# Fitting a helical minibinder to a GYD domain protein

A lone arginine, long and positively charged, stood out in a site built largely from small and aliphatic side chains. The site lay along two helical stretches of the target, a GYD domain-containing protein from Trebonia sp., and the starting design was a 64-residue minibinder. Every structure and outcome here was predicted, and none was measured.

Target sequence: MSTYLYHLVQTPATLAKLIAAPEDRRQTIEPIYKAVGGSVLGFWYGVGGTDVYVLGDLPDDVVATALATRVTSSGAFSSVTTTKLLTVADMLTALGGSAATAAYRAPGEPA

Starting binder sequence: NSSERVEEETEEQDRAIIRAAEKRANAPDLSPEERQQVINLLLEFYPDDERALRIIQRLKDSSQ

A model of the two together, with the target as the first chain:
């Protein structure tokens, strides 16, 4: 189970259809997440209405990618971007990491 | 063979969704609403997939 943020940009054709027949898109997608064992944590529009942001939990990267590619192939969105997010616990694990991370020298840093 | 590689990647993606849906369907606390959500996803995404159709039929039979 991991957390993913989708950023979707609606096409003019999709917006025209939604103007003609408004619908609650969160209610439409939430059952899809639940059917694969996930959940929607949040659903927002950007101001202006063309951008959609969906935050949710999904089982793994392959399921998250498969849903994104299926959404992309629908033609309803001109752009679909997927961001996998780390929890605070994940980040603390990375920061407290192995001796290998402690040995890393950033490019251009003095020895 | 590039069409075979694309088909294999698509099949892997389809298998991942179907397996996740099946795992959800096998949950011990599956409500009637949750059962219908799995059925609806499989019918919408995979109306002709034999694996998906078997899961759908099993869920319909267990609801009786």
């Amino acid at each position: 189970m991991s957390t993913y943020l989708y950023h979707l940009v609606q096409t003019p054709a999709t917006l025209a259809k939604l103007i003609a027949a408004p619908e609650d898109r969160r209610q439409t997608i939430e059952p899809i997440y639940k059917a694969v064992g996930g959940s929607v944590l949040g659903f927002w529009y950007g101001v202006g209405g063309t951008d959609v942001y969906v935050l949710g939990d999904l089982p793994d990267d392959v399921v998250a990618t498969a849903l994104a590619t299926r959404v992309t192939s629908s033609g309803a969105f001109s752009s679909v971007t997927t961001t996998k997010l780390l929890t605070v616990a994940d980040m603390l694990t990375a920061l407290g990491g192995s001796a290998a991370t402690a040995a890393y020298r950033a490019p251009g840093e003095p020895a | 063979n590039s069409s075979e590689r694309v088909e294999e990647e698509t099949e892997e993606q389809d298998r991942a969704i179907i397996r996740a849906a099946e795992k959800r369907a096998n949950a011990p606390d599956l409500s009637p609403e949750e059962r219908q959500q799995v059925i609806n996803l499989l019918l919408e995404f995979y109306p002709d997939d034999e694996r998906a159709l078997r899961i759908i039929q099993r869920l319909k039979d267990s609801s009786q």

Helix 1 of the binder set Q13 and I17 against target A66, A16 against V62, A20 against V36 and R24 against A35, while Q13 also hydrogen-bonded to target T69. From helix 2, Q37, V38 and L41 covered the target's P31 to V36 stretch. Binder F45 reached target I32, L67 and the arginine, R70, with which it also formed a backbone hydrogen bond.

Each variant was made from the incumbent, the best design so far, and compared with it.

## 1. A16->M

With A16->M in helix 1, the variant ranked far worse than the starting design. The alanine had rested its methyl group on target V62, whereas the methionine variant could not be placed reliably on the target. There may have been too little room for a long side chain.

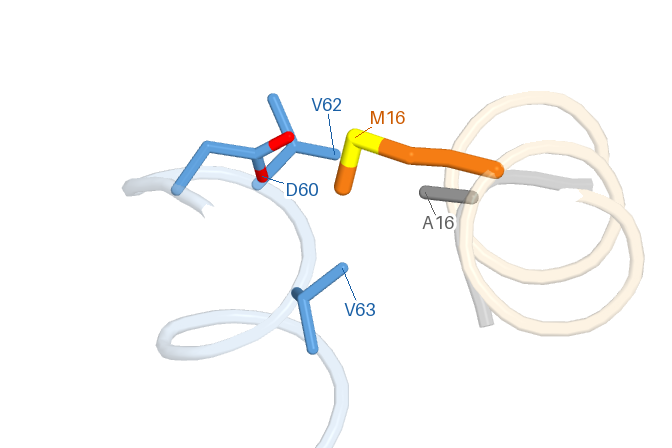
A16->M laid onto the earlier design's pose, with the old side chain gray, the new one orange and target D60, V62 and V63 blue. Each close-up shows one of several predicted models, with close polar atoms joined by dashes; a bond that most other predictions lack is treated as absent in the text.

## 2. A16->V, L41->H and F45->K

The calculation strongly disfavored A16->V combined with L41->H and F45->K in helix 2. No dependable binding arrangement emerged. Binder L41 and F45 had both covered target I32, so polar replacements plausibly spoiled a hydrophobic patch, although valine might also have crowded target V62.

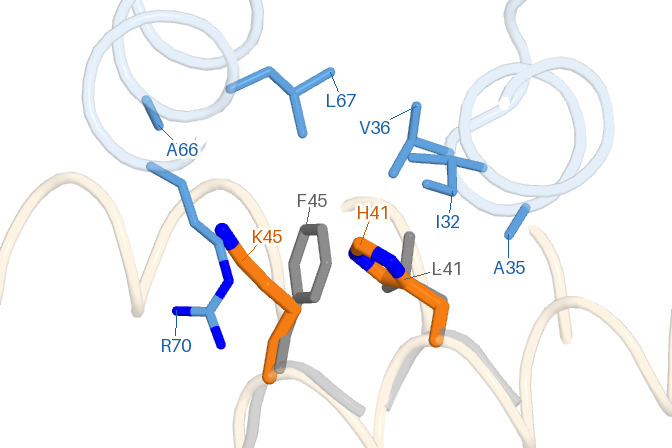
F45->K and L41->H laid onto the earlier design's pose, near target I32, A35, V36, L67 and R70.

## 3. T10->V, Q13->A and L41->F

Together, T10->V and Q13->A in helix 1 and L41->F in helix 2 ranked better, producing a new incumbent. Binder V10 leaned on target R70, where threonine had made no lasting contact. A13 gave up glutamine's hydrogen bond but sat against target A66 and T69, and F41 covered target I32 and A35, though not V36.

Elsewhere, binder A16 lost target V62, Q37 lost P31 and V38 slipped from A35. Better nonpolar fit at the substituted positions may have outweighed these losses, but no single substitution could be credited.

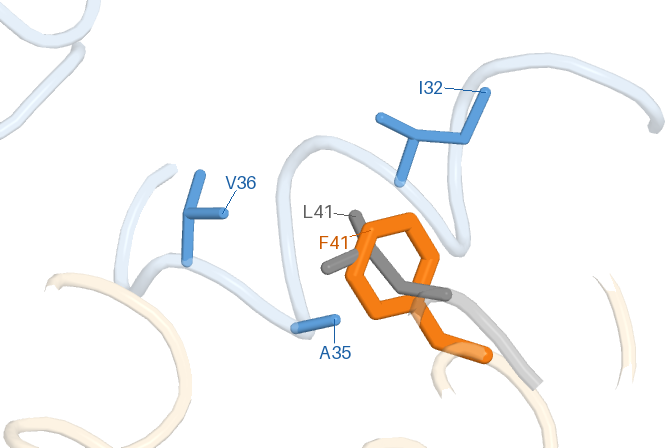
L41->F beside target I32, A35 and V36.

## 4. E12->A and R24->K

The helix 1 pair E12->A and R24->K was favored, and both were carried forward. Position 12 had no consistent target contact before or after, and K24 lay against target A35 and G37 just as the incumbent's arginine had. Binder F41 gained target V36. That small adjustment, or alanine's preference for helices, may have helped, but the contacts at the substituted positions did not explain the gain.

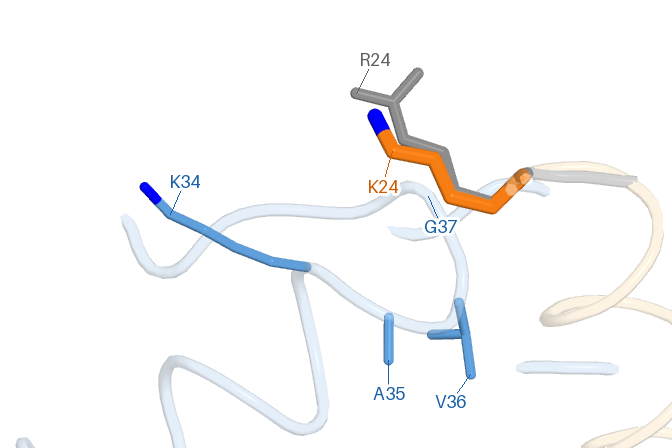
R24->K with target K34, A35, V36 and G37.

## 5. D14->E

D14->E in helix 1 ranked far worse. In the incumbent, binder D14 lay against target R70 and formed a salt bridge with it; with glutamate, the binder's placement became uncertain. Glutamate kept the charge and added only a methylene, suggesting that the exact reach of the carboxylate mattered.

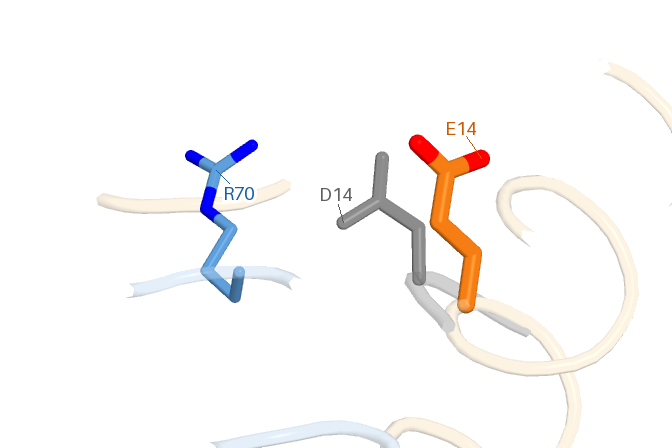
D14->E next to target R70.

## 6. K24->I and F41->V

Pairing K24->I with F41->V gave a much worse ranking. Binder I24 touched target V36 and G37 instead of A35 and G37. V41 kept target I32 and A35 but exchanged V36 for P31, and binder A20 lost target V63. Valine probably filled less of the space the phenyl ring had occupied, though removing the lysine could also have contributed.

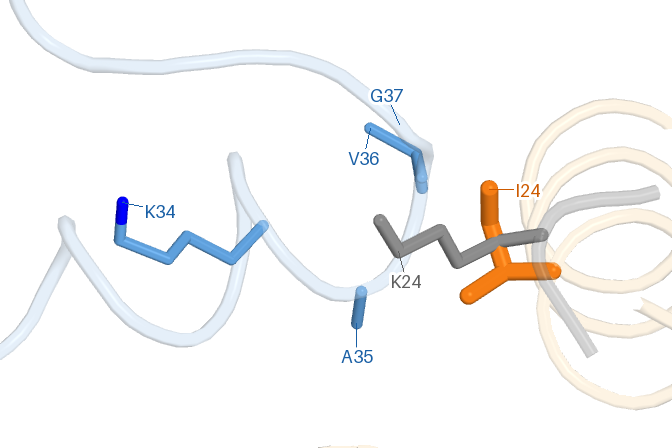
K24->I alongside target K34, A35, V36 and G37.

## 7. A20->M, F41->Y and F45->I

The variant carrying A20->M in helix 1 with F41->Y and F45->I was heavily disfavored. It yielded no trustworthy complex. Binder A20 had fitted against target V36 and V63, where methionine may have been too large. Both phenylalanines covering target I32 changed as well, so the cause remained unresolved.

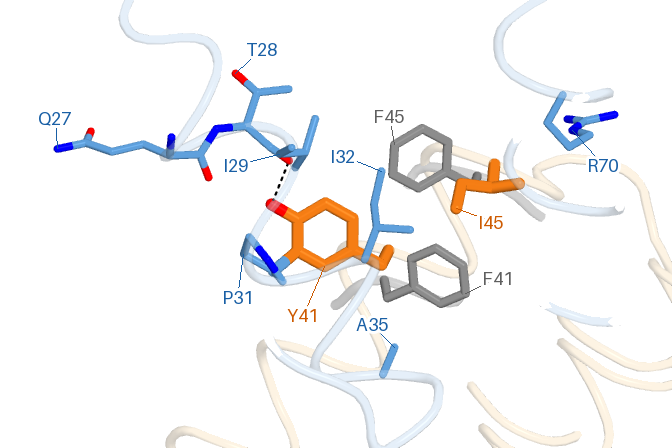
F41->Y and F45->I with nearby target residues, including P31, I32, A35 and R70.

## 8. K24->E and Y46->F

K24->E with the loop substitution Y46->F ranked far below the incumbent. Binder E24 still met target A35 and G37, while F46 lost the tyrosine's glancing contact with target R70. Charge reversal offered one explanation: position 24 faced the end of a target helix, where exposed backbone carbonyls generally suit a positive group. The missing tyrosine hydroxyl could not be ruled out.

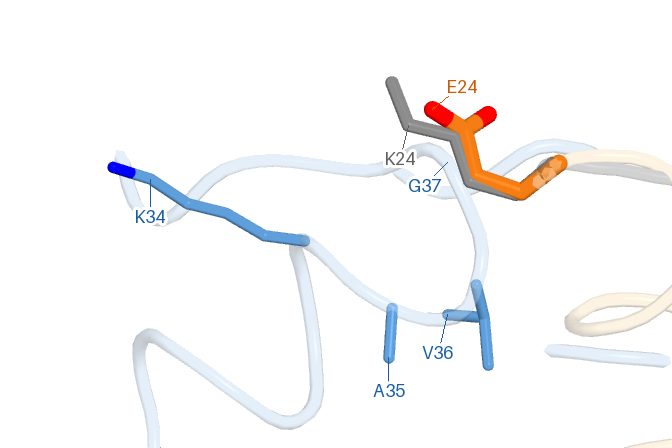
K24->E near target K34, A35, V36 and G37.

## 9. D14->W and Q37->F

Introducing D14->W along with Q37->F in helix 2 was strongly disfavored. Binder D14 had paired with target R70 and Q37 had rested on target K34, but the variant had no reliable placement. Losing the aspartate could have sufficed, given the glutamate result, so little was learned about phenylalanine at position 37.

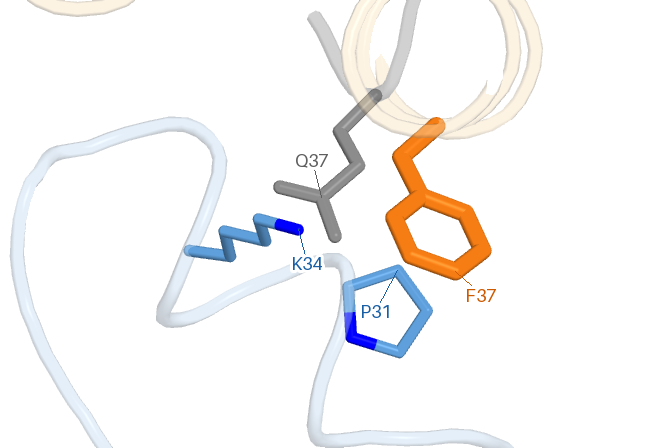
Q37->F beside target P31 and K34.

## 10. S31->T

S31->T left the ranking essentially unchanged, and the incumbent stayed. Neither serine nor threonine engaged the target consistently from this binder loop, so the extra methyl group presumably had nothing at the interface to fill or disturb.

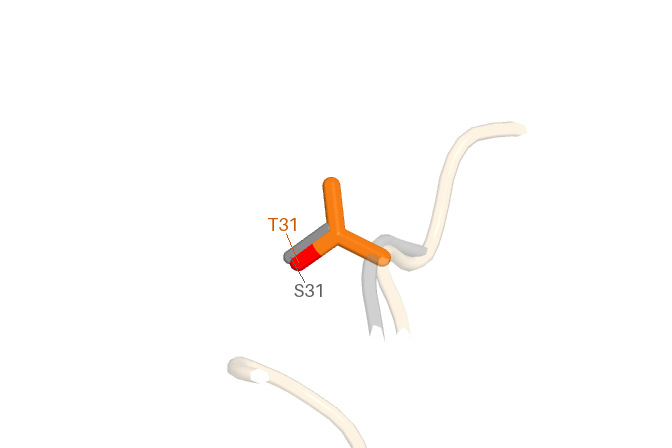
S31->T, with no target residue close enough to be drawn.

## 11. E9->I and D14->F

With E9->I and D14->F in helix 1, the design ranked far worse. Its position on the target could not be established. Binder E9 had merely grazed target T69, whereas D14 had supplied the salt bridge to target R70. Phenylalanine could not replace that charge, making it the likelier cause.

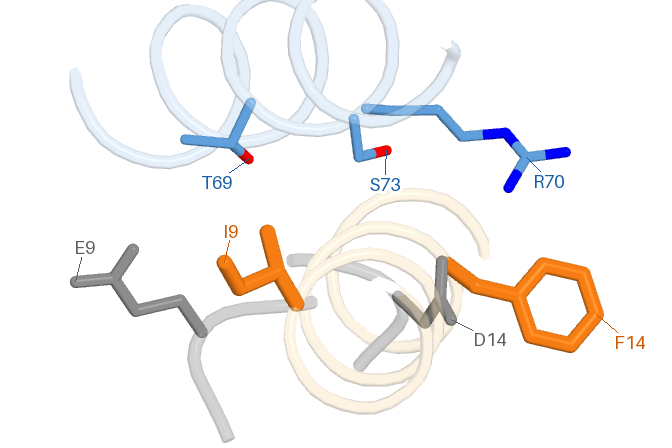
D14->F and E9->I with target T69, R70 and S73.

## 12. L43->E

The calculation was about neutral toward L43->E, which was not retained. Although it lay in helix 2 between binder F41 and F45, position 43 made no persistent target contact with either side chain. Neighbors in a helix point in different directions, which probably explained why a new charge was tolerated here.

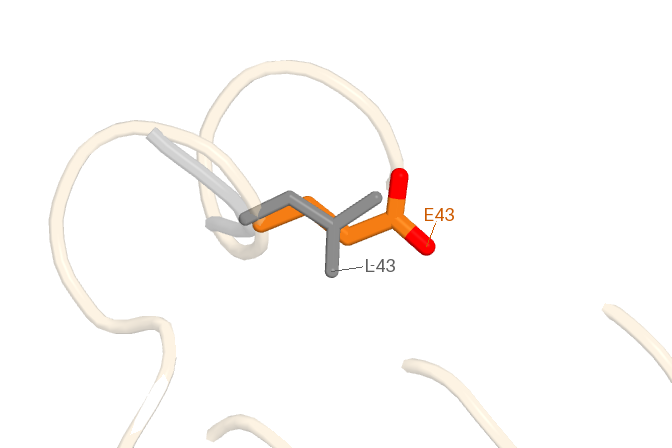
L43->E, without any target residue near enough to show.

## 13. A20->S, K24->P and F45->Y

A much worse ranking followed A20->S, K24->P and F45->Y. No convincing complex was found. Proline, lacking a backbone amide hydrogen, could have distorted helix 1 where it met target A35 and G37. The other substitutions added hydroxyls at nonpolar contacts, position 20 facing target V36 and V63 and position 45 facing I32. Any of them might have been responsible.

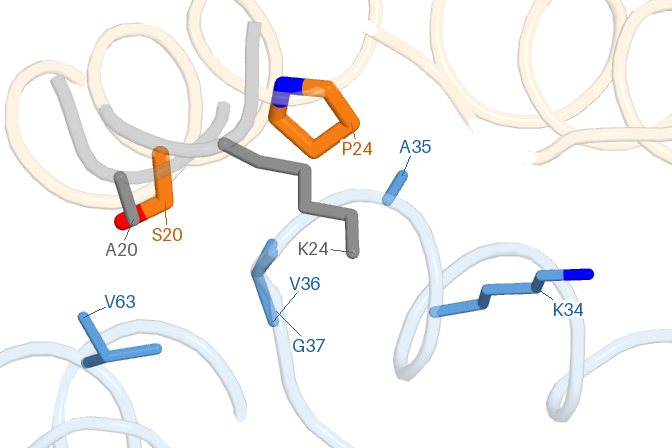
K24->P and A20->S near target A35, V36, G37 and V63.

## 14. F41->Y

On its own, F41->Y was strongly disfavored. Binder Y41 retained target I32 and A35 but lost V36. The only chemical difference was a hydroxyl, which may have shifted the ring or been costly to bury against aliphatic side chains. This substitution alone could therefore have accounted for the outcome of variant 7.

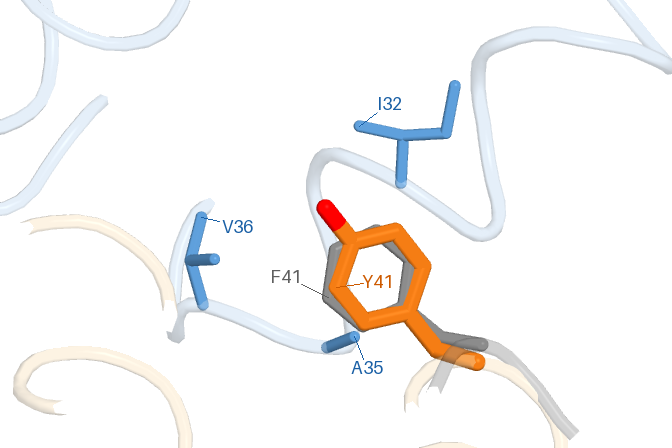
F41->Y with target I32, A35 and V36.

## 15. V38->L and F45->M

The helix 2 substitutions V38->L and F45->M ranked worse. Leucine settled onto target A35, which valine had only brushed, but methionine did not maintain the phenylalanine's contact with target I32. Binder A20 also lost target V63, K24 lost G37 and Q37 lost K34. A local gain apparently came with a poorer fit across both helices.

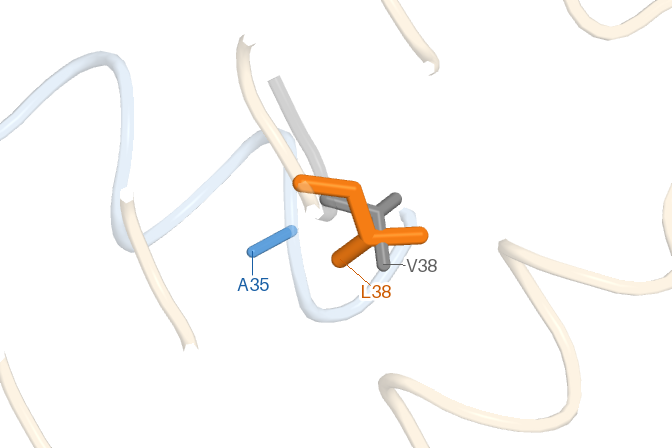
V38->L next to target A35.

## 16. Q37->I

The calculation favored Q37->I, and this variant became the incumbent. Glutamine had contacted only target K34, whereas isoleucine reached P31, K34 and A35. As the sole substitution, it could be credited with the gain. Its branched hydrocarbon probably suited a surface formed by a proline ring, a lysine's aliphatic stem and an alanine methyl.

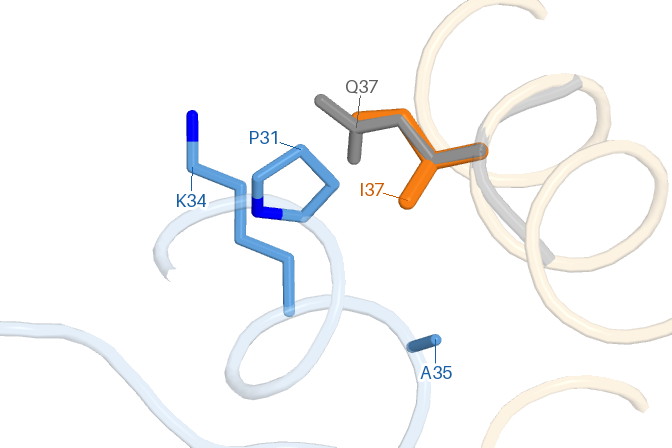
Q37->I beside target P31, K34 and A35.

## 17. A13->G and V38->I

Against the new incumbent, A13->G with V38->I ranked far worse. Binder I38 rested on target A35, but G13 lost target T69 and only skimmed A66. Binder V10 and D14 lost their packing against target R70, and A20 lost V63. Glycine may have loosened helix 1 by removing a methyl and adding flexibility, or extra bulk at position 38 may have displaced the binder.

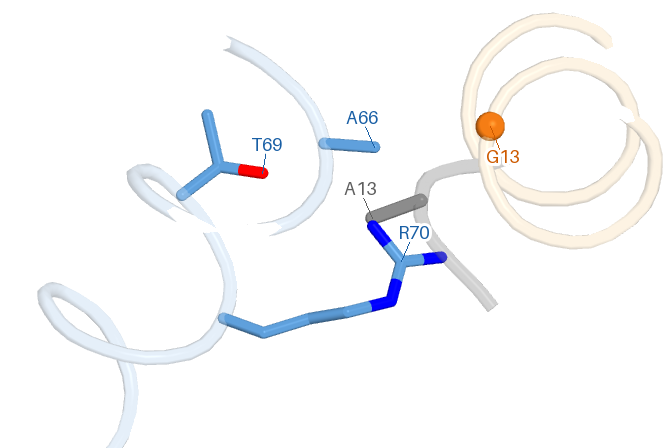
A13->G with target A66, T69 and R70.

## 18. A13->Q and I17->V

The reversion A13->Q, combined with I17->V in helix 1, was disfavored. Binder I17 had spanned target A66, L67 and R70, while valine made only faint contact with V36, V63 and A66. Q13 touched target A66 without recovering its original hydrogen bond.

Binder A16 regained target V62 and F45 regained R70, but V10 and D14 no longer lay against R70, and A20 lost V63. Lengthening one side chain while shortening another a turn away seemed to have reseated the helix.

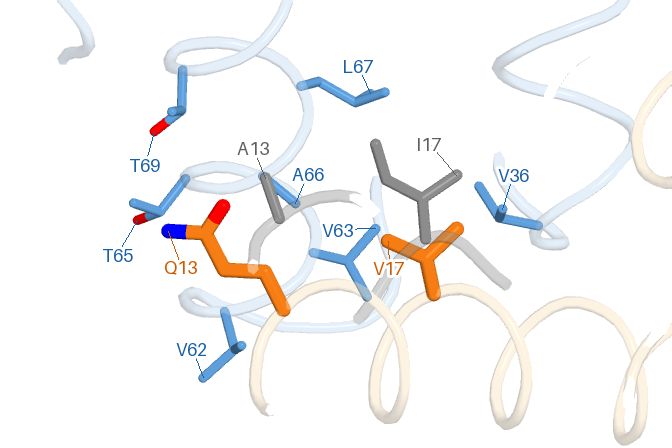
A13->Q and I17->V among target residues including V36, V63, A66, L67 and T69.

## The resulting design

Variant 16 was the best overall, ranking far better than the start, and its interface was predicted with confidence. It carried T10->V, E12->A, Q13->A, R24->K, Q37->I and L41->F.

Final binder sequence: NSSERVEEEVEAADRAIIRAAEKKANAPDLSPEERQIVINFLLEFYPDDERALRIIQRLKDSSQ

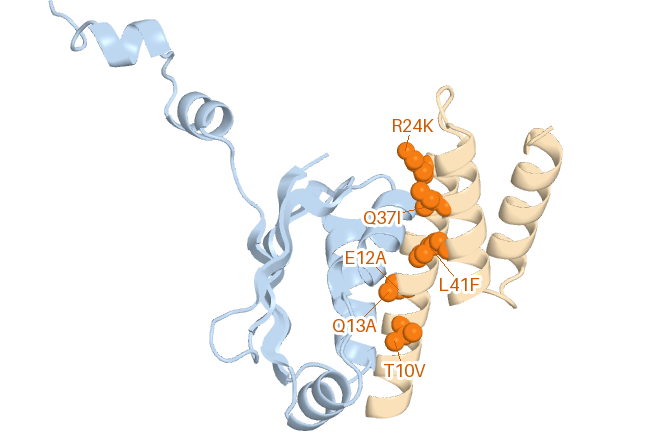
The whole final complex, with the target pale blue, the binder pale orange and side chains that differ from the start as orange spheres.

## What the target wanted from a binder

Along binder helix 1, the predictions favored surrounding target R70 with an aspartate at position 14 and the aliphatic side chains V10 and I17. Even glutamate failed to replace that aspartate. The best design also had small residues where the helices met, A13 against target A66 and T69 and A20 against target V36 and V63, plus a positive K24 beside target A35 and G37. Apart from the aspartate, these preferences rested on combined substitutions.

Along helix 2, the predictions favored hydrophobic cover for the target's P31 to V36 stretch. Single substitutions supported isoleucine over glutamine at binder position 37 and phenylalanine over tyrosine at 41. Every variant replacing F45 ranked worse, though each carried other changes.

The calculation argued most directly against altering binder D14, placing methionine at 16 or adding a hydroxyl to F41. More tentatively, it discouraged glycine or glutamine at 13, a shorter side chain at 17, larger ones at 20 or 38, and loss of the positive charge at 24. Binder positions 31 and 43, away from the interface, tolerated the substitutions tried without benefiting from them.